# Mutations in a minibinder against bacterial carbonic anhydrase

The target was a bacterial carbonic anhydrase.

Target sequence: MRSRDWLAKVSATAGAQYPFAAILACMDSRTPIEIIFDQGIGDVFGIRIAGNIVNEDVLGSMEYATKVVGTKLLVVLGHTSCGAVKGSIDDAKLGNLTGLLEKIRPAVSASGPGSSKDDAYVTKVAQANVSQAMKEIREKSPTIKAQLDAGTVGLVGAIYDVSTGKVTFLPD

Starting binder sequence: QRKLRMIPFDSDFEFSSEEDQREYQRLLAGLQLQIYAYKLYASDPNANKIVREMLERKIEEKQEELREMIEAEKEYRRRQ

The two are predicted to dock like this:
């Protein structure tokens, strides 16, 4: 509670109520961002989409956060036992989900052969997918890339273990 | 200070209670995120000096909280 009060005061001093981080996470009901990171209402932007993939609107949301609002921290949060990751491994086809899962396919390819029934392999792909999303953010948003290169915004990736609650931040 | 990086702390310790384990992990994740965020805001060259000094004190407080959690984990393990 007290730590959240400080970040809110910094945001209020800057002239607006704004969150200190924007967190891209899966829509999975087991990945409630505020609970995972022990944050309160108003502390973070939540950007949620199946498979924590990056698309045009995710980038726009991040750019709004970092450039318009002044948020300085971007997080890509993947998770274990991700249904979208499993679906991509299985090359599932279903309406508009097909295109979403195709965005995860490069991470599957980068992870080598494996099965959606192997939890360790699913986690390996989920981690590669976070790394891919971080790369896409830098490559597809000149705005965010400039902020990252200048050091005025930070970008970190992490994996949430749905079975234990553990968050493992990925090395840079 | 141009390329601040998160310095992660990762603990393999497991409490006997699933509830305690999850609470510990949430607090740990939150502290790491908040420390990094405070550093990013404190490094802004346009930040007000008073605000920067307050942020630096907050960083120290959060780092101390993290150290206390590590020490509490070590003490818990010794009693097991």

All structures and binding effects described here came from computation, not from experiment.

## K3->T + G30->Y

Binder K3, in a loop, formed a salt bridge with target D149, while G30, in the binder's first helix, grazed target F37 and Q39. With threonine and tyrosine in their places, predicted binding was far weaker, and the starting design remained the incumbent. The mutant could not be placed reliably on the target, so crowding by the tyrosine was only a conjecture.

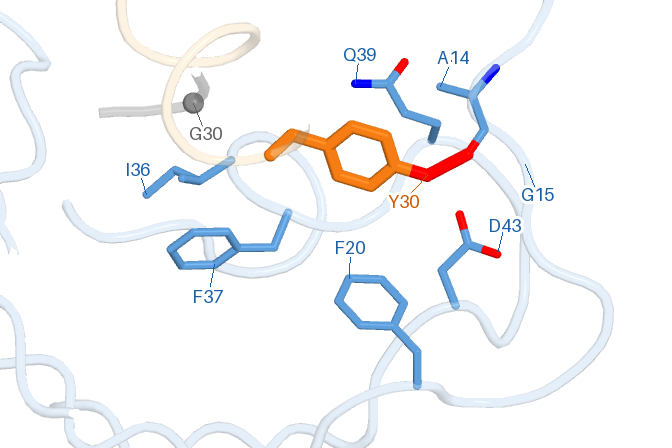
G30->Y near target F20, F37 and Q39, with the old side chain gray, the new one orange and target residues blue. Only one of the repeated predictions is pictured each time, with dashes for its possible hydrogen bonds; only those that persist from model to model count as bonds in the text.

## D12->E + Y41->W

The binder's loop residue D12 paired with target K166. Y41, in its first helix, lay against target V10, Y18, F20 and K72 and hydrogen-bonded to the G70 backbone. The mutations were predicted to be harmless but brought no gain and were not kept. E12 lost the salt bridge, and W41 lost target F20 and G70, although its remaining packing may have compensated.

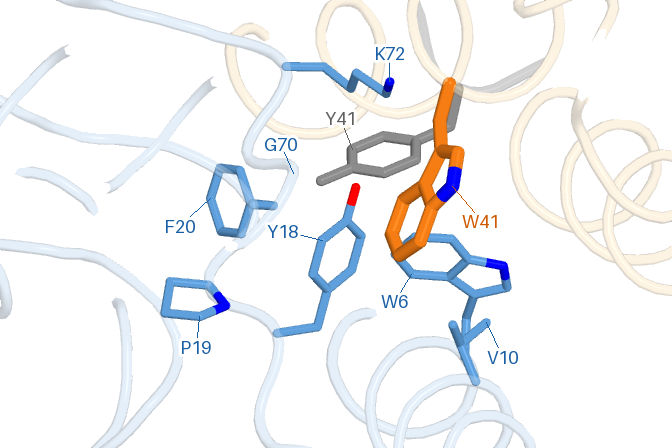
Y41->W among target V10, Y18, F20, G70 and K72.

## G30->K + D44->F

Lysine replaced binder G30, near target F37 and Q39, and phenylalanine replaced loop residue D44, the salt-bridge partner of target K72. This mutant was a poorer predicted binder than the incumbent. K30 paired with target D38 and F44 met target G151 and T152, but the binder shifted, and its R5 and M6 lost contacts. Added bulk at position 30 or the lost charge at 44 could have been responsible.

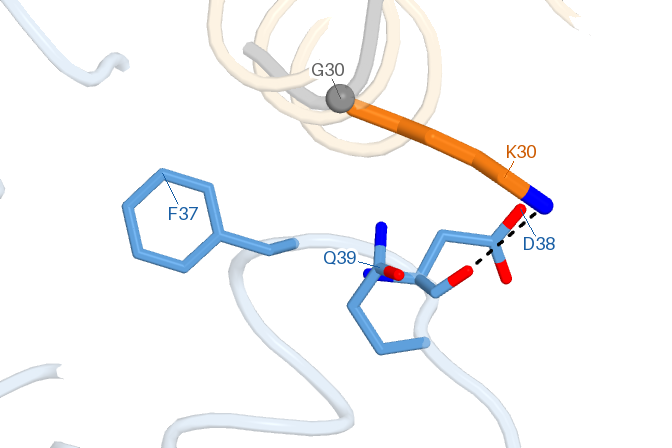
G30->K beside target F37, D38 and Q39.

## D10->H + G30->A

Binder D10, a loop residue paired with target K166, became histidine, and G30, close to target F37, became alanine. Predicted binding was essentially unchanged. H10 made no lasting contact, and A30 only brushed the target. The D10 salt bridge therefore seemed dispensable, and position 30 appeared to have room for a methyl group.

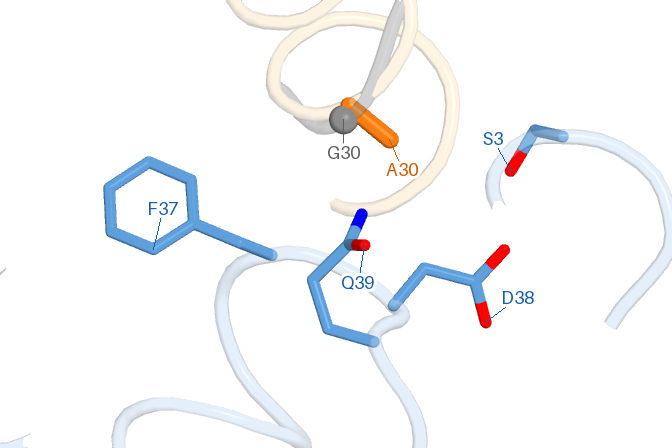
G30->A near target S3, F37, D38 and Q39.

## G30->W + Y41->W

Tryptophan replaced both binder G30, beside target F37 and Q39, and binder Y41, which rested on the target patch around Y18 and F20. The result was expected to be a far weaker binder and had no dependable bound arrangement. Since W41 had been tolerated earlier, suspicion fell on W30. Every mutant with a large residue there had fared poorly, suggesting that the helix lay too close to the target to accommodate one.

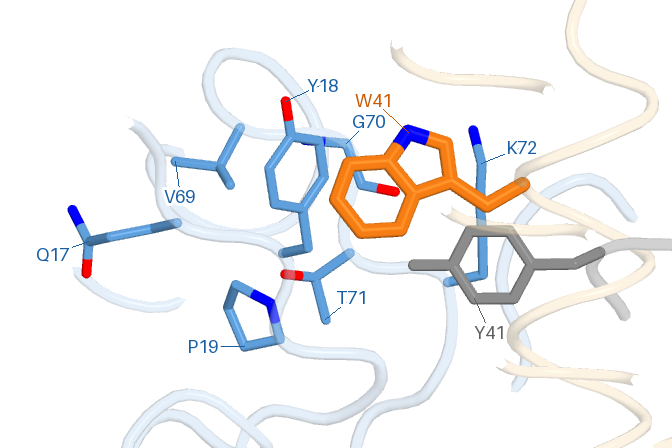
Y41->W with target Y18, P19, G70 and K72.

## E18->D + Q25->L

In the binder's first helix, E18 skimmed target S163, and Q25 lay against target G165 and K166. The mutant was predicted to bind about as tightly as the incumbent. D18 made no stable contact, while L25 preserved the packing, which apparently did not require an amide. Binder L27 gained contact with target D38, whereas binder D10, S11 and R22 lost polar interactions.

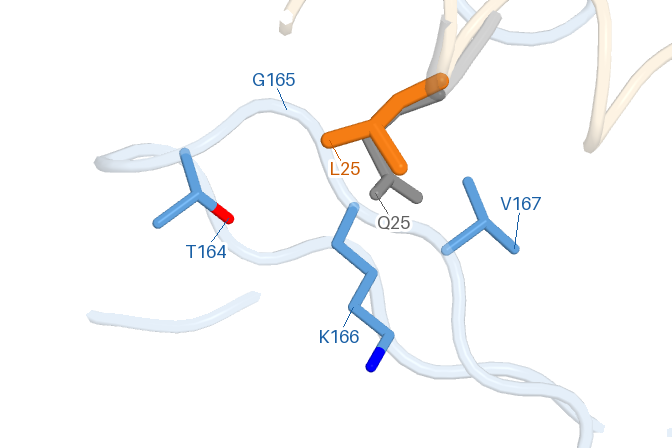
Q25->L beside target G165 and K166.

## D12->N + L27->R

Asparagine replaced binder D12, which was salt-bridged to target K166, and arginine replaced first-helix L27, in marginal contact with target D38. This mutant was predicted to bind more tightly and became the incumbent. N12 held target K166 through a hydrogen bond, while R27 still only grazed target D38. These contacts did not explain the gain, and neither mutation could be credited alone.

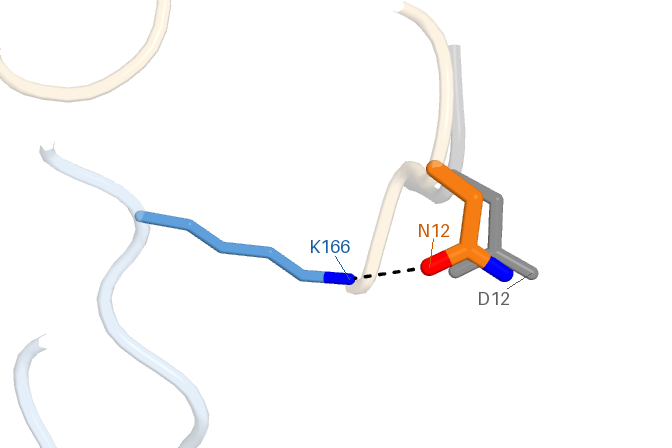
D12->N next to target K166.

## E23->D + K58->E

In the new incumbent, neither E23 in the first helix nor K58 in the second touched the target consistently. Shortening one and reversing the charge of the other left predicted binding much the same. The new side chains also made no steady contact, which probably accounted for the tolerance.

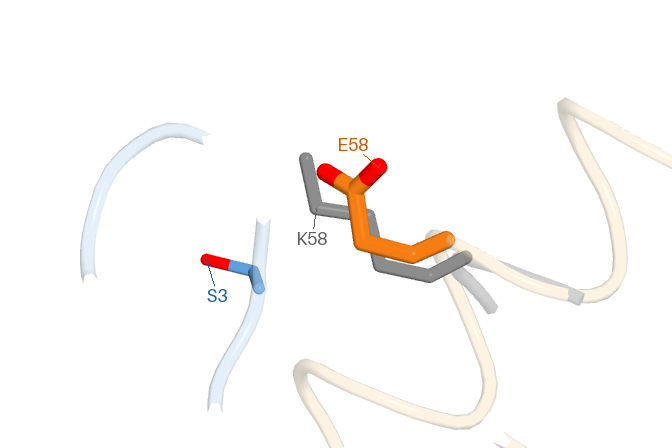
K58->E with target S3.

## L40->H + D44->N

Binder L40, in the first helix, nestled against target K72, L73 and G154, and binder D44 paired with target K72. Together, the mutations were predicted to be harmful. The binder shifted, with H40 leaving target K72 and L73 to hydrogen-bond to the G154 backbone, and N44 making only glancing contact. Both mutants lacking D44 had lost ground, hinting that its salt bridge mattered, although neither isolated it.

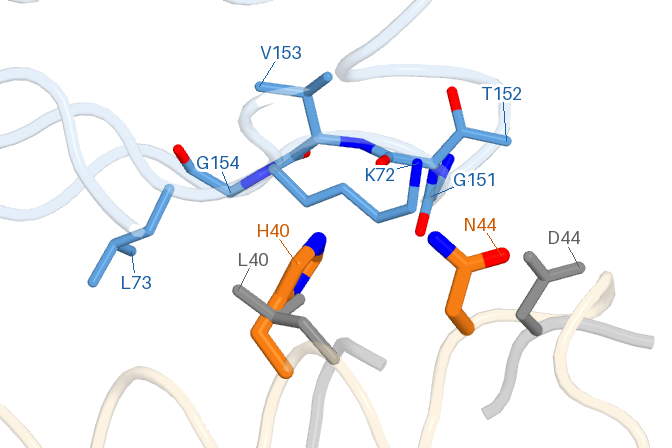
L40->H + D44->N near target K72, L73, T152 and G154.

## P8->E + Y36->H

The binder's loop residue P8 had no persistent partner, whereas Y36 in its first helix covered target L73, V156 and G154. With glutamate and histidine, the design was neither a better nor a poorer predicted binder. E8 stayed free, and H36 met target L73 and F169, suggesting that a smaller ring could serve on this hydrophobic surface.

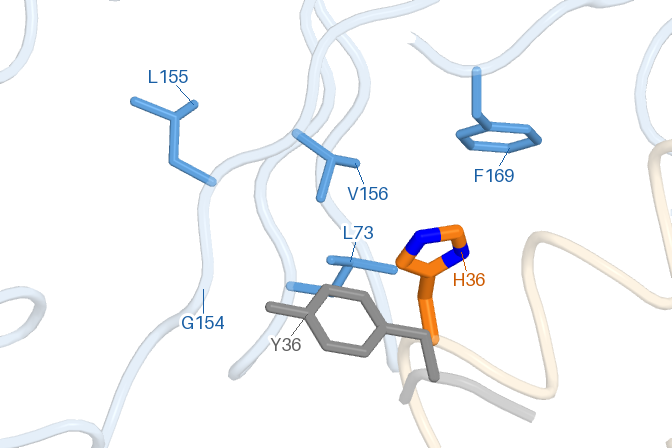
Y36->H among target L73, G154, V156 and F169.

## K3->N + K58->E

Binder K3 and K58 both lacked stable target contacts in the incumbent. Replacing them was predicted to be harmless, with no benefit. N3 and E58 were equally unengaged, so neither positive charge seemed necessary in this design.

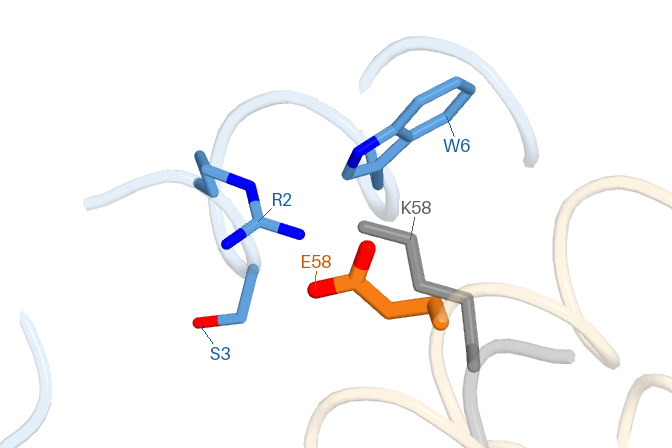
K58->E near target R2, S3 and W6.

## Q34->E + E71->A

Q34, in the binder's first helix, leaned on target F20, while E71, in its second, had no regular partner. Predicted binding hardly moved. E34 hydrogen-bonded to target S3 and Q39, perhaps offsetting the lost packing, and A71 remained out of contact.

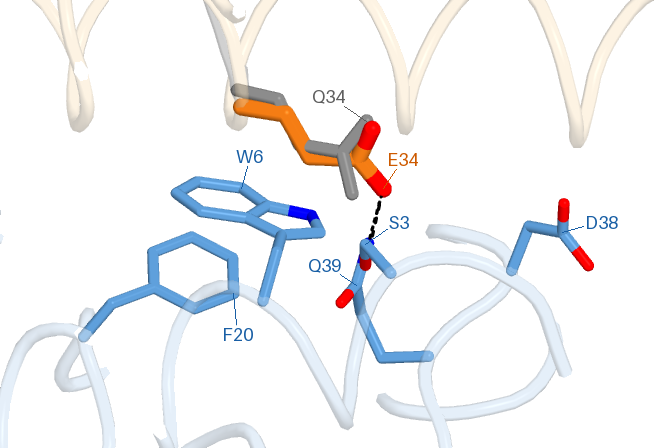
Q34->E with target S3, F20 and Q39.

## M6->I + R27->V

The incumbent's loop residue M6 had no lasting target contact, and its R27 only brushed target D38. With isoleucine and valine, the mutant was expected to be a far stronger binder, and it became the incumbent. Neither new residue engaged the target more than before. The binder shifted, however, bringing its L33 from target F169 onto I23 and Q39, and its Y36 onto target F169. Better seating of the helix may have produced the gain, but how either mutation contributed was unclear.

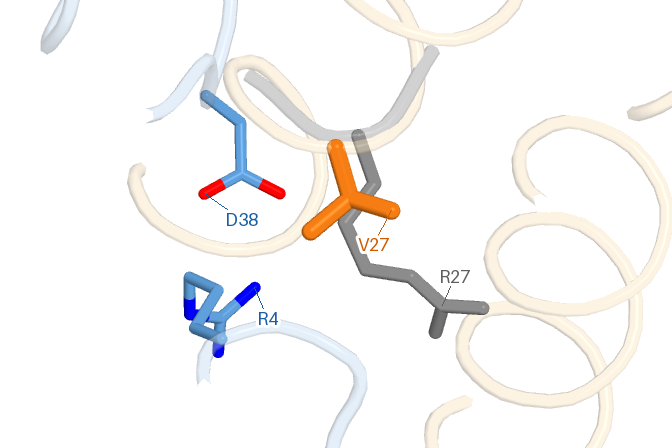
R27->V near target R4 and D38.

## L40->S + E61->Y

Serine replaced binder L40, which touched target K72, L73 and G154, and tyrosine replaced the unengaged E61 in the second helix. The mutant was predicted to bind about as well as the incumbent. Y61 found no partner, but S40 hydrogen-bonded to the backbone of target K72 and G154. Unlike the earlier histidine, serine also stayed against K72, and these interactions plausibly made up for the lost hydrophobic surface.

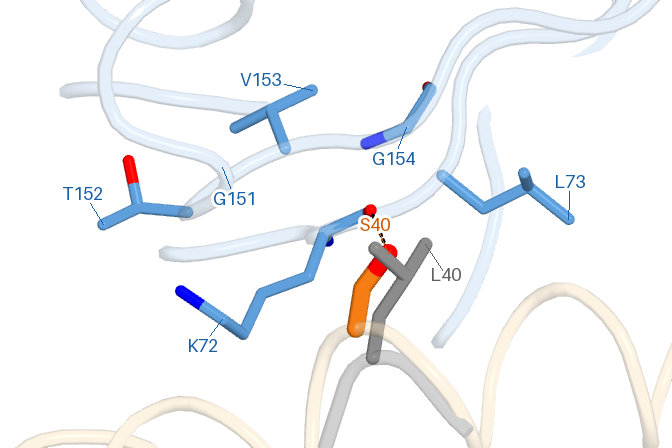
L40->S beside target K72, L73 and G154.

## R22->F + M54->Q

R22, in the binder's first helix, hydrogen-bonded to the backbone of target V162 and S163 and rested on T164. M54, in its second, grazed target Y18 and F20. The mutations were predicted to be neutral and were not kept. F22 lay against target G165, Q54 made no steady contact, and binder R26 gained a salt bridge with target D38, possibly balancing the lost hydrogen bonds.

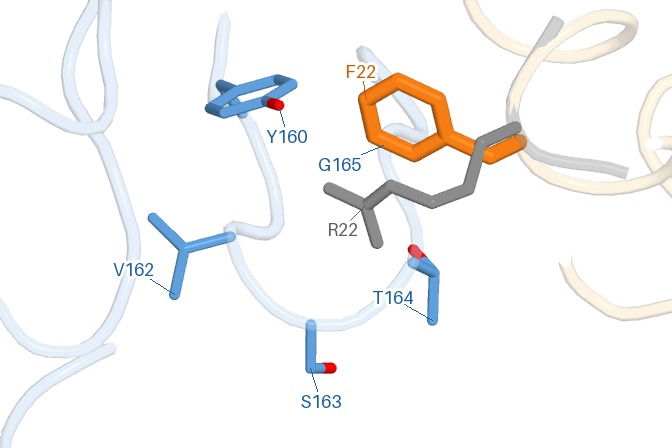
R22->F near target V162, S163, T164 and G165.

## The final design: M6->I + D12->N + L27->V

The best design was the M6->I + R27->V mutant, which had inherited N12. It was predicted to bind far more tightly than the starting design, with a confidently modelled interface.

Final sequence: QRKLRIIPFDSNFEFSSEEDQREYQRVLAGLQLQIYAYKLYASDPNANKIVREMLERKIEEKQEELREMIEAEKEYRRRQ

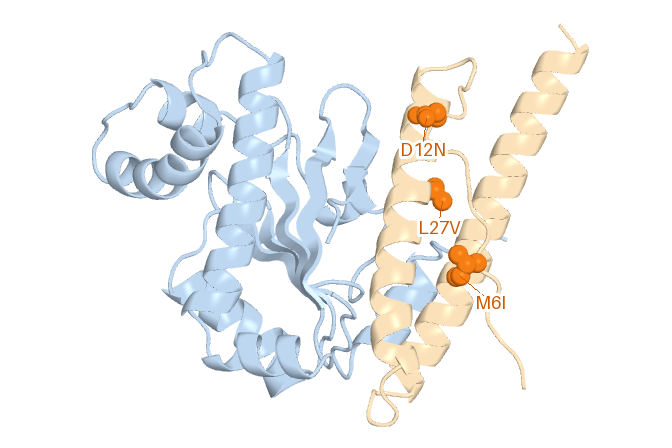
The final complex, with the target pale blue, the binder pale orange and the side chains changed by M6->I + D12->N + L27->V as orange spheres.

The predictions favored a binder whose first helix laid hydrophobic side chains across target F20, I23, F37, L73, V156 and F169. Binder A29, L33, Y36 and A37 formed this core, with Y41 alongside, and other aromatic rings were tolerated at 36 and 41. Position 40 accepted either leucine for packing or serine for backbone hydrogen bonds. At the edges, the favored design offered acidic D44 to target K72 and polar N12 to target K166, while binder positions 22 and 25 accepted polar or hydrophobic residues.

The predictions also favored isoleucine at binder position 6 together with valine at 27, although neither made substantial contact. They argued for keeping position 30 as small as glycine or alanine, avoiding lysine and large aromatics there, and, more tentatively, against removing the negative charge at 44.